Researcher: Which surface of calpain clp-1, from Rhabditida, does this 75-residue minibinder cover?
Target: MEICNLGPDVMDEIRQMTGVSVEEAGYKRWNARTHLGVWSGESAGGCRNYLNTFANNPQFGIEISGPDPEDADGLCTVIIAVLQKNRRELKPKGLDNLAIGFAVYEVDNIYGHLDRNFFATSKSIARSAAFINLREVTGRFRLPPGSYVIVPSTFEPGEEGEFMLRVFTNVTISSE
Starting binder: PSEELGQRLFDAFIAFIQENPDEFKDDSDLDQASIVAVYFYYAPPIPKEGESDEEYIEKVLKLLEKFLKRRGIMQ

This is the structural model for those sequences.
Amino acid sequence: MEICNLGPDVMDEIRQMTGVSVEEAGYKRWNARTHLGVWSGESAGGCRNYLNTFANNPQFGIEISGPDPEDADGLCTVIIAVLQKNRRELKPKGLDNLAIGFAVYEVDNIYGHLDRNFFATSKSIARSAAFINLREVTGRFRLPPGSYVIVPSTFEPGEEGEFMLRVFTNVTISSE
Amino acid sequence: PSEELGQRLFDAFIAFIQENPDEFKDDSDLDQASIVAVYFYYAPPIPKEGESDEEYIEKVLKLLEKFLKRRGIMQ
Repeated sequence: MEICNLGPDVMDEIRQMTGVSVEEAGYKRWNARTHLGVWSGESAGGCRNYLNTFANNPQFGIEISGPDPEDADGLCTVIIAVLQKNRRELKPKGLDNLAIGFAVYEVDNIYGHLDRNFFATSKSIARSAAFINLREVTGRFRLPPGSYVIVPSTFEPGEEGEFMLRVFTNVTISSE
Repeated sequence: PSEELGQRLFDAFIAFIQENPDEFKDDSDLDQASIVAVYFYYAPPIPKEGESDEEYIEKVLKLLEKFLKRRGIMQ
């Protein structure tokens, strides 16, 4: 898995354009993890409303190592983005985007596969605001350090496509 | 900006990128634009006194567009 960073010179340029001084910003380099996935056949499980198939969606475990170093509340800012791939490729518009979203679950560890019974009895700690027909759906969350599983999905089962999951933090993350 | 305004700004960044697909050469540039939007969201300018939320969002979107074009990510 590749870490995707823009580098300090890009961050400095953004800061200069936005008018935030380097000293006031105190910014650290964001860490990003990228995961690739496919909804196809049985793995096109649809959203949580379709409990019998939801667990068939690709599942992505992440571990958040600690809270943001500058914050006293013990939480970590996490940005989660799900992007559907290869749908805009050339010129087509609108109709080719699936309705996509995601849900985040606290888990004891990131290994293994969560089943129907887990999702039947567990509430997500965070999720995208809506399922939307856009190339990307993204959310910002304040989460305690710990272990999580992210489940990207389309709204309806059986809709197929390639997708990318990105997770941004200011702290170290481990993923499966 | 407030947590609510920051989320609205971020949503506006993503919508802006999605509404202008022909301004980007390929998926790679779209992916980079999404990453840049995260950094602008993380380090947004301070709203001016008396500036409406809508005026603020429009201003920062123009800064995002300017940056993307300067970096060659957007045409």

Modeller: It covers a hydrophobic patch around the target's Leu6, Met11, Ile14 and Trp30, and crosses neighbouring strands to a basic region around Lys85, Arg88 and Arg135. The binder's second helix runs through the middle, flanked by its first and third. All structures and binding effects here are computed predictions, not experimental findings.

Researcher: How does changing the binder's tyrosine 39 to leucine alter recognition of the target?

Modeller: Predicted recognition is essentially unchanged. Tyr39, in the second helix, rests against the target's Leu6, Met11, Ile14 and Trp30. Leucine keeps Met11 and Ile14 and adds Val10, but loses Leu6 and Trp30. A smaller hydrophobic group seems adequate, and the starting design remains the incumbent, our best so far.

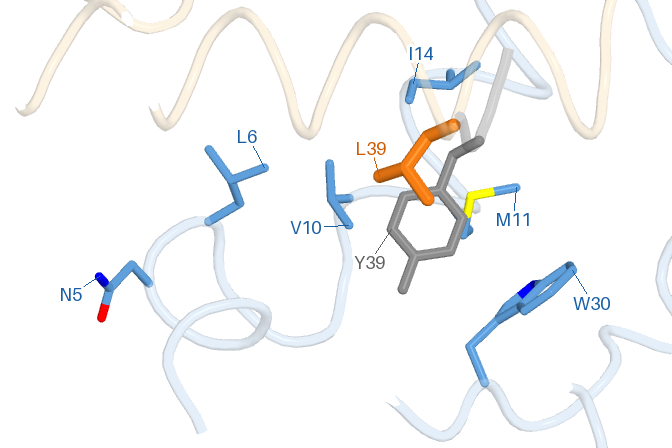
Tyrosine 39 to leucine near the target's Met11, Ile14 and Trp30, with the old side chain gray, the new one orange and target residues blue. In every panel, a dashed line is a polar contact in that particular model; a bond that most other predictions lack is treated as absent in the text.

Researcher: Which binds more tightly, the incumbent or a candidate with valine 36 to isoleucine and alanine 43 to leucine?

Modeller: Neither; they look equivalent in the predictions. Position 36, in the second helix, only grazes the target either way. In the following loop, Leu43 leans on the target's Val20 and makes a backbone hydrogen bond to Thr18, both of which alanine merely brushes. The added bulk brings no net benefit.

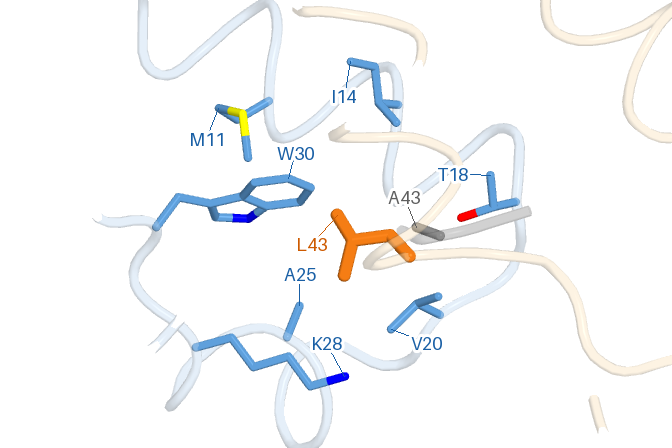
Alanine 43 to leucine beside the target's Thr18 and Val20.

Researcher: True or false: glutamine 18 to methionine changes binding very little.

Modeller: False; predicted binding deteriorates. Gln18, in the first helix, lies against the target's Leu134 and hydrogen-bonds to the backbone of Arg135. With methionine, the binder cannot be placed reliably. Losing the polar amide may matter, but there are no dependable new contacts to judge from.

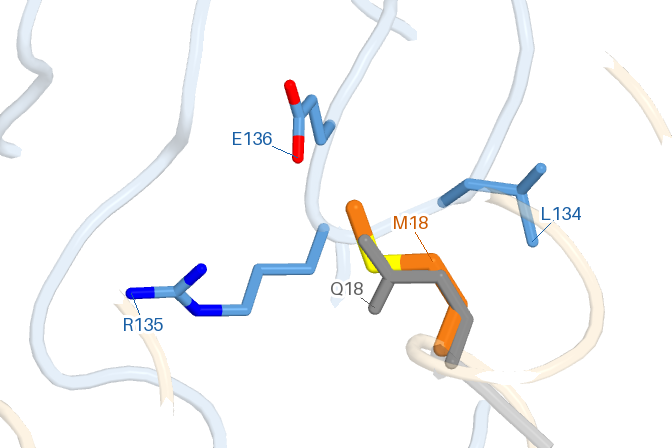
Glutamine 18 to methionine, overlaid on the earlier design's pose, near the target's Leu134, Arg135 and Glu136.

Researcher: Describe the change in affinity from aspartate 31 to serine with arginine 71 to tyrosine.

Modeller: Predicted affinity holds steady. Asp31, in the second helix, forms salt bridges with the target's Lys85 and Arg135; serine gives these up but hydrogen-bonds to Arg166. In the third helix, Tyr71 stays against the target's Val10 and trades arginine's salt bridge with Glu13 for a hydrogen bond. Neutral polar groups appear able to stand in for these charges.

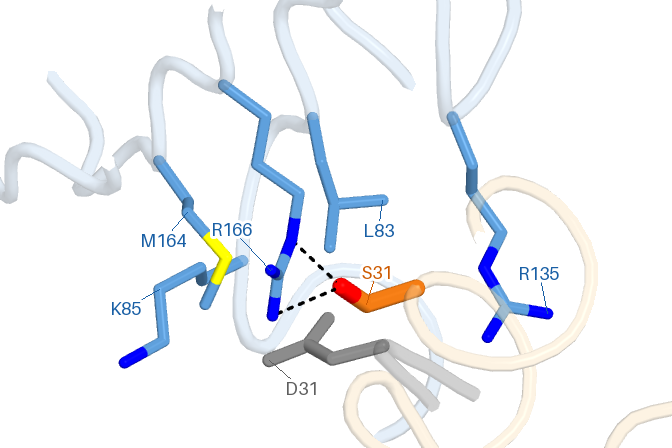
Aspartate 31 to serine among the target's Lys85, Arg135 and Arg166.

Researcher: Does proline 21 to lysine, with tyrosine 56 to phenylalanine, make it bind better?

Modeller: No, modelled binding stays about the same. Pro21, at the end of the first helix, makes a backbone hydrogen bond to the target's Arg88, whereas lysine finds no lasting partner. Position 56, in the third helix, has no stable target contact before or after.

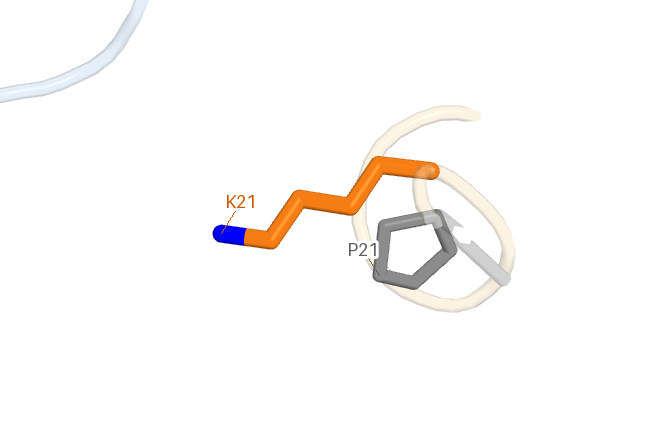
Proline 21 to lysine, with the old binder overlaid on the new pose and no target residue close enough to draw.

Researcher: What does arginine 71 to lysine do to recognition?

Modeller: Recognition is predicted to stay level. Lysine keeps the salt bridge to the target's Glu13, as its positive charge would suggest, and losing the contact with Val10 has no evident cost.

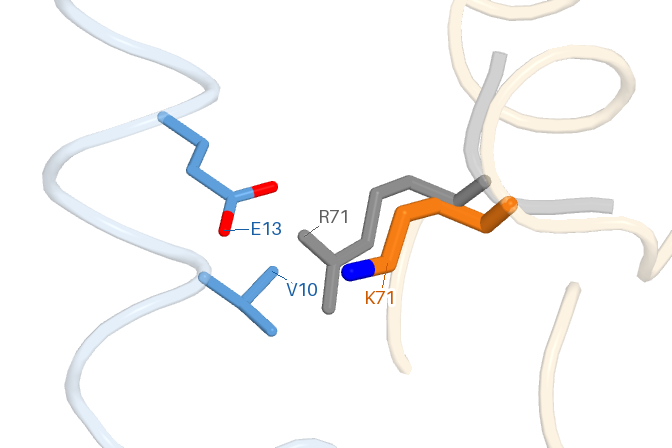
Arginine 71 to lysine beside the target's Val10 and Glu13.

Researcher: Compare the incumbent with phenylalanine 24 to tryptophan plus aspartate 31 to asparagine. Which binds more tightly?

Modeller: Neither is predicted to have the edge. The backbone hydrogen bond from binder loop position 24 moves from the target's Arg88 to Arg135. Asn31 loses aspartate's salt bridges but touches the target's Leu83 and hydrogen-bonds to Arg166, again suggesting that the charge is dispensable. The incumbent stays.

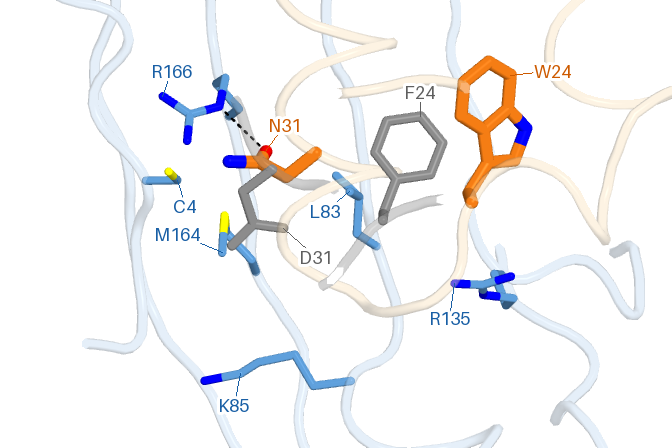
Aspartate 31 to asparagine and phenylalanine 24 to tryptophan, with the target's Leu83, Lys85, Arg135 and Arg166.

Researcher: True or false: glutamine 18 to leucine with arginine 71 to glutamine makes little difference.

Modeller: False; predicted binding deteriorates sharply, and no trustworthy arrangement of the complex emerges. Leucine cannot reproduce Gln18's side-chain hydrogen bond, and Gln71 cannot form a salt bridge with the target's Glu13. Earlier candidates make position 18 the likelier cause, but this pair does not separate the two.

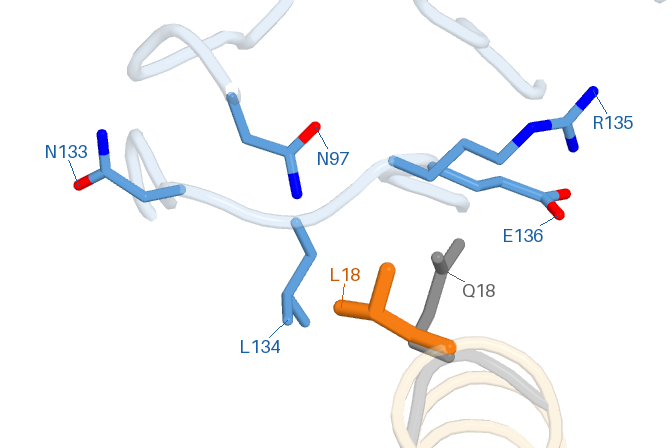
Glutamine 18 to leucine, overlaid on the earlier design's pose, near the target's Asn97, Leu134 and Arg135.

Researcher: What happens to affinity with tyrosine 39 to glutamate and arginine 71 to alanine?

Modeller: Predicted affinity barely moves. Glu39 still lies against the target's Met11 and Ile14, and adds a salt bridge to Arg15 and a hydrogen bond to Trp30. Those polar partners may offset the lost ring. Ala71 has no persistent target contact, so arginine there looks inessential.

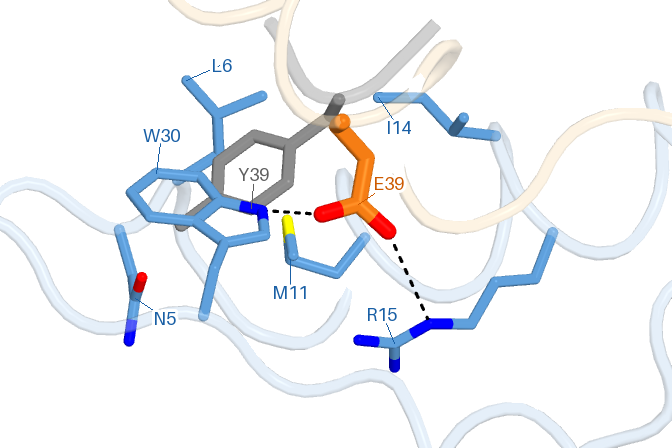
Tyrosine 39 to glutamate among the target's Met11, Ile14, Arg15 and Trp30.

Researcher: Is binding any better with glutamine 18 to arginine and tyrosine 39 to glutamine?

Modeller: No, it is predicted to bind worse. Arg18 still touches the target's Leu134 but lacks the hydrogen bond to Arg135, and brings positive charge to a basic region. Gln39 loses the target's Leu6, keeps Met11 and Ile14, and hydrogen-bonds to Trp30. Since position 39 tolerates other replacements, Arg18 is the more plausible cause, though it is not isolated.

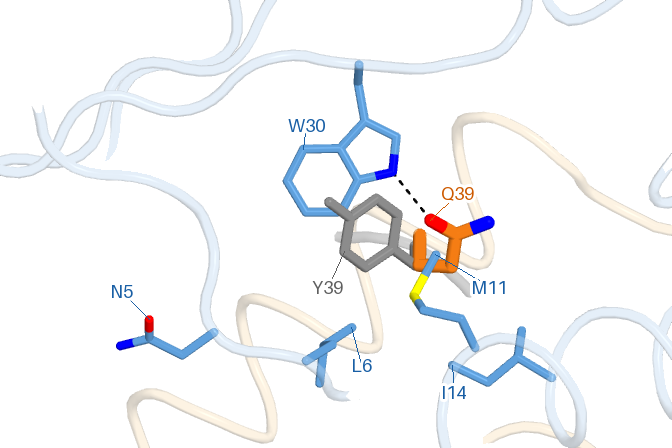
Tyrosine 39 to glutamine near the target's Met11, Ile14 and Trp30.

Researcher: How does glutamine 18 to tyrosine alter recognition?

Modeller: Predicted recognition worsens, and the binder's placement becomes uncertain. The site by the target's Leu134 may prefer a modest, uncharged amide to hydrophobic, bulky or positive groups. Gln18's hydrogen bond cannot be the whole explanation, because some candidates lose it without penalty.

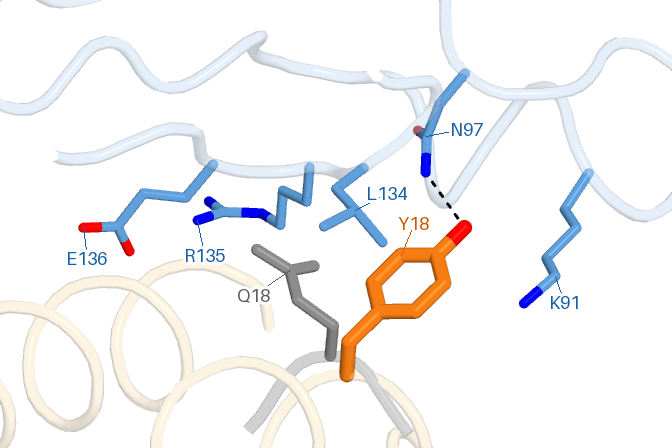
Glutamine 18 to tyrosine near the target's Asn97, Leu134 and Arg135.

Researcher: Which binds more tightly, the incumbent or the candidate with tyrosine 39 to phenylalanine?

Modeller: The candidate does, in the predictions, and it becomes the incumbent. Phenylalanine keeps the target's Leu6, Met11, Ile14 and Trp30 and also reaches Tyr27. The patch probably favors a full aromatic ring without a hydroxyl to accommodate. Contacts shift elsewhere too: the binder's Phe10 gains the target's Ile79, while the binder's Asp27 loses its salt bridge to Lys85.

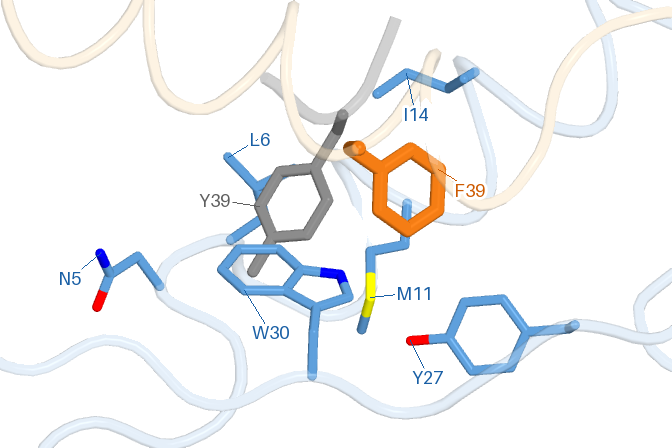
Tyrosine 39 to phenylalanine among the target's Leu6, Met11, Ile14, Tyr27 and Trp30.

Researcher: True or false: with Phe39 in place, isoleucine 35 to glutamate changes binding very little.

Modeller: True, as modelled. Ile35, in the second helix, sits against the target's Leu6, Trp30, Arg166 and Phe168. Glutamate instead touches Cys4 and Leu6 and hydrogen-bonds to the backbone of Asn5. The binder's Asp27 and Asp31 also regain salt bridges to the target's Lys85, perhaps balancing the lost hydrophobic contact. Isoleucine stays.

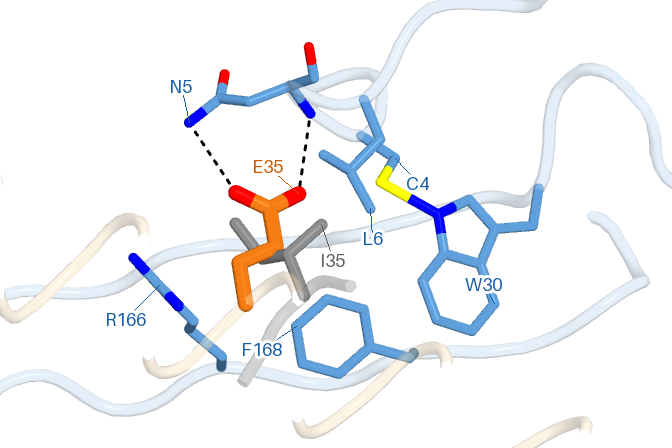
Isoleucine 35 to glutamate near the target's Cys4, Asn5, Leu6 and Phe168.

Researcher: Describe the effect on affinity of leucine 30 to proline with aspartate 31 to leucine.

Modeller: Predicted affinity falls steeply. Leu30 rests on the target's Leu83 and Arg135, which proline hardly reaches. Leu31 contacts the target's Leu83, Met164 and Arg166 but loses the incumbent's salt bridge to Arg166. Backbone hydrogen bonds from binder positions 21, 24 and 25 also disappear. Proline may distort the second helix, and leucine removes a polar partner for Arg166; either could contribute.

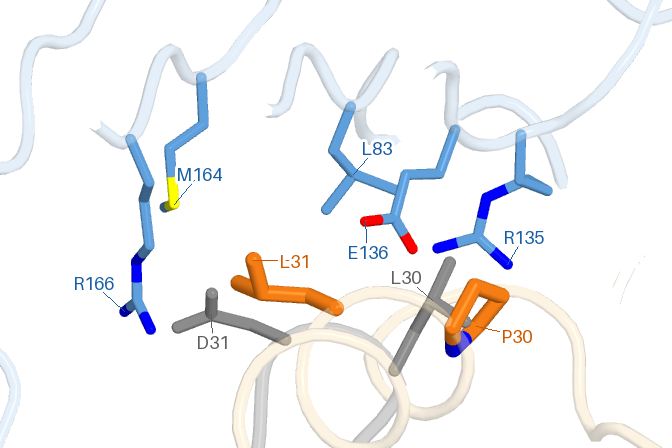
Leucine 30 to proline and aspartate 31 to leucine beside the target's Leu83, Arg135, Met164 and Arg166.

Researcher: Does valine 38 to glutamate improve binding?

Modeller: No, predicted binding is about the same. Val38, in the second helix, meets the target's Ile79 and Phe168. Glutamate keeps Phe168 and gains a salt bridge to Arg166, but loses Ile79 and approaches the negative Glu136. Attraction and repulsion may cancel, and valine is kept.

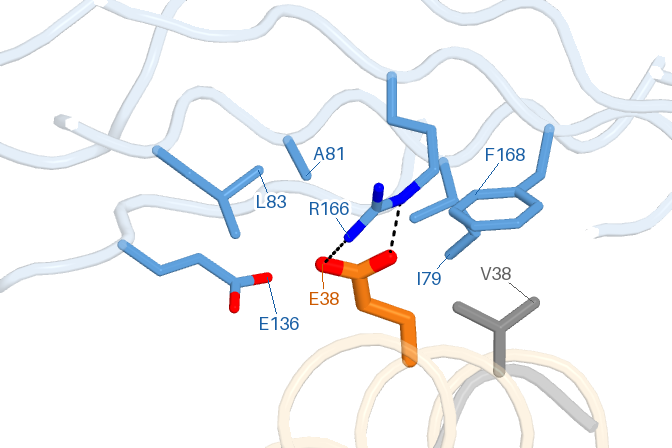
Valine 38 to glutamate among the target's Ile79, Glu136, Arg166 and Phe168.

Researcher: How do proline 21 to glutamate and phenylalanine 67 to leucine alter recognition?

Modeller: Predicted recognition improves greatly, making this the incumbent. In the previous incumbent, Pro21 offers only a backbone hydrogen bond to the target's Arg135. Glutamate keeps it, lies along Leu134 and Arg135, and hydrogen-bonds to the backbone of Arg135 and Glu136. Next door, the binder's Asp22 gains a backbone hydrogen bond to the target's Arg88 and a salt bridge to Lys91. In the third helix, Leu67 keeps phenylalanine's contacts with the target's Glu13, Ile14 and Met17, losing Val10. The new polar network is a plausible explanation, but neither replacement is tested alone.

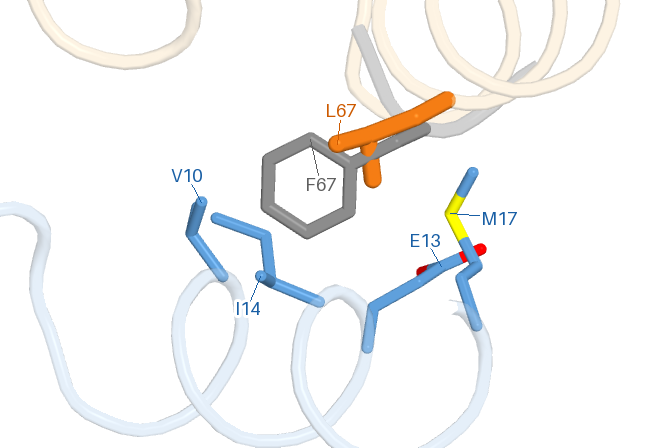
Phenylalanine 67 to leucine against the target's Val10, Glu13, Ile14 and Met17.

Researcher: Which design comes out best overall?

Modeller: That last candidate, which carries tyrosine 39 to phenylalanine, proline 21 to glutamate and phenylalanine 67 to leucine. It is predicted to bind far better than the start, with a confidently modelled interface.
Final binder: PSEELGQRLFDAFIAFIQENEDEFKDDSDLDQASIVAVFFYYAPPIPKEGESDEEYIEKVLKLLEKLLKRRGIMQ

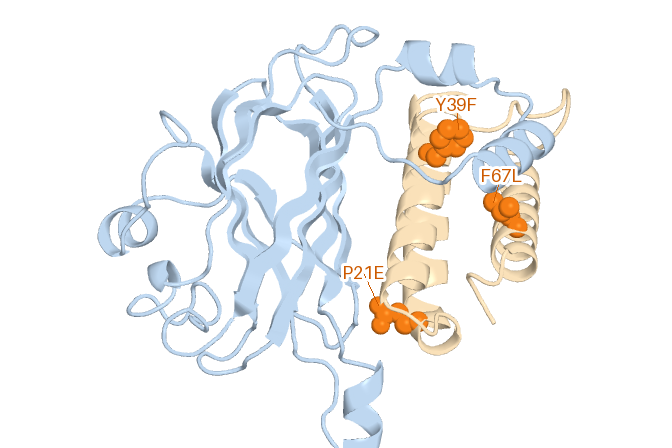
The whole final complex, with the target pale blue, the binder pale orange and side chains that differ from the start as orange spheres.

Researcher: So what does this target want from a binder?

Modeller: The predictions favor a hydrophobic face on the second helix, with phenylalanine at 39 against the target's Met11, Ile14 and Trp30. The binder's Ile35, Val38, Phe40 and Tyr41 extend that face, although 35 and 38 each tolerate glutamate. The binder's Phe10 and Leu67 add hydrophobic contacts from the flanking helices.

Toward the target's basic region, they favor glutamine at 18, glutamate at 21 (assessed only together with Leu67), leucine at 30, and a polar group at 31 that can engage the target's Arg166. Binder position 71 is permissive, and extra bulk at 36 and 43 adds nothing evident. They argue against pairing proline at 30 with leucine at 31, and against replacing Gln18, since every candidate that does so fares worse.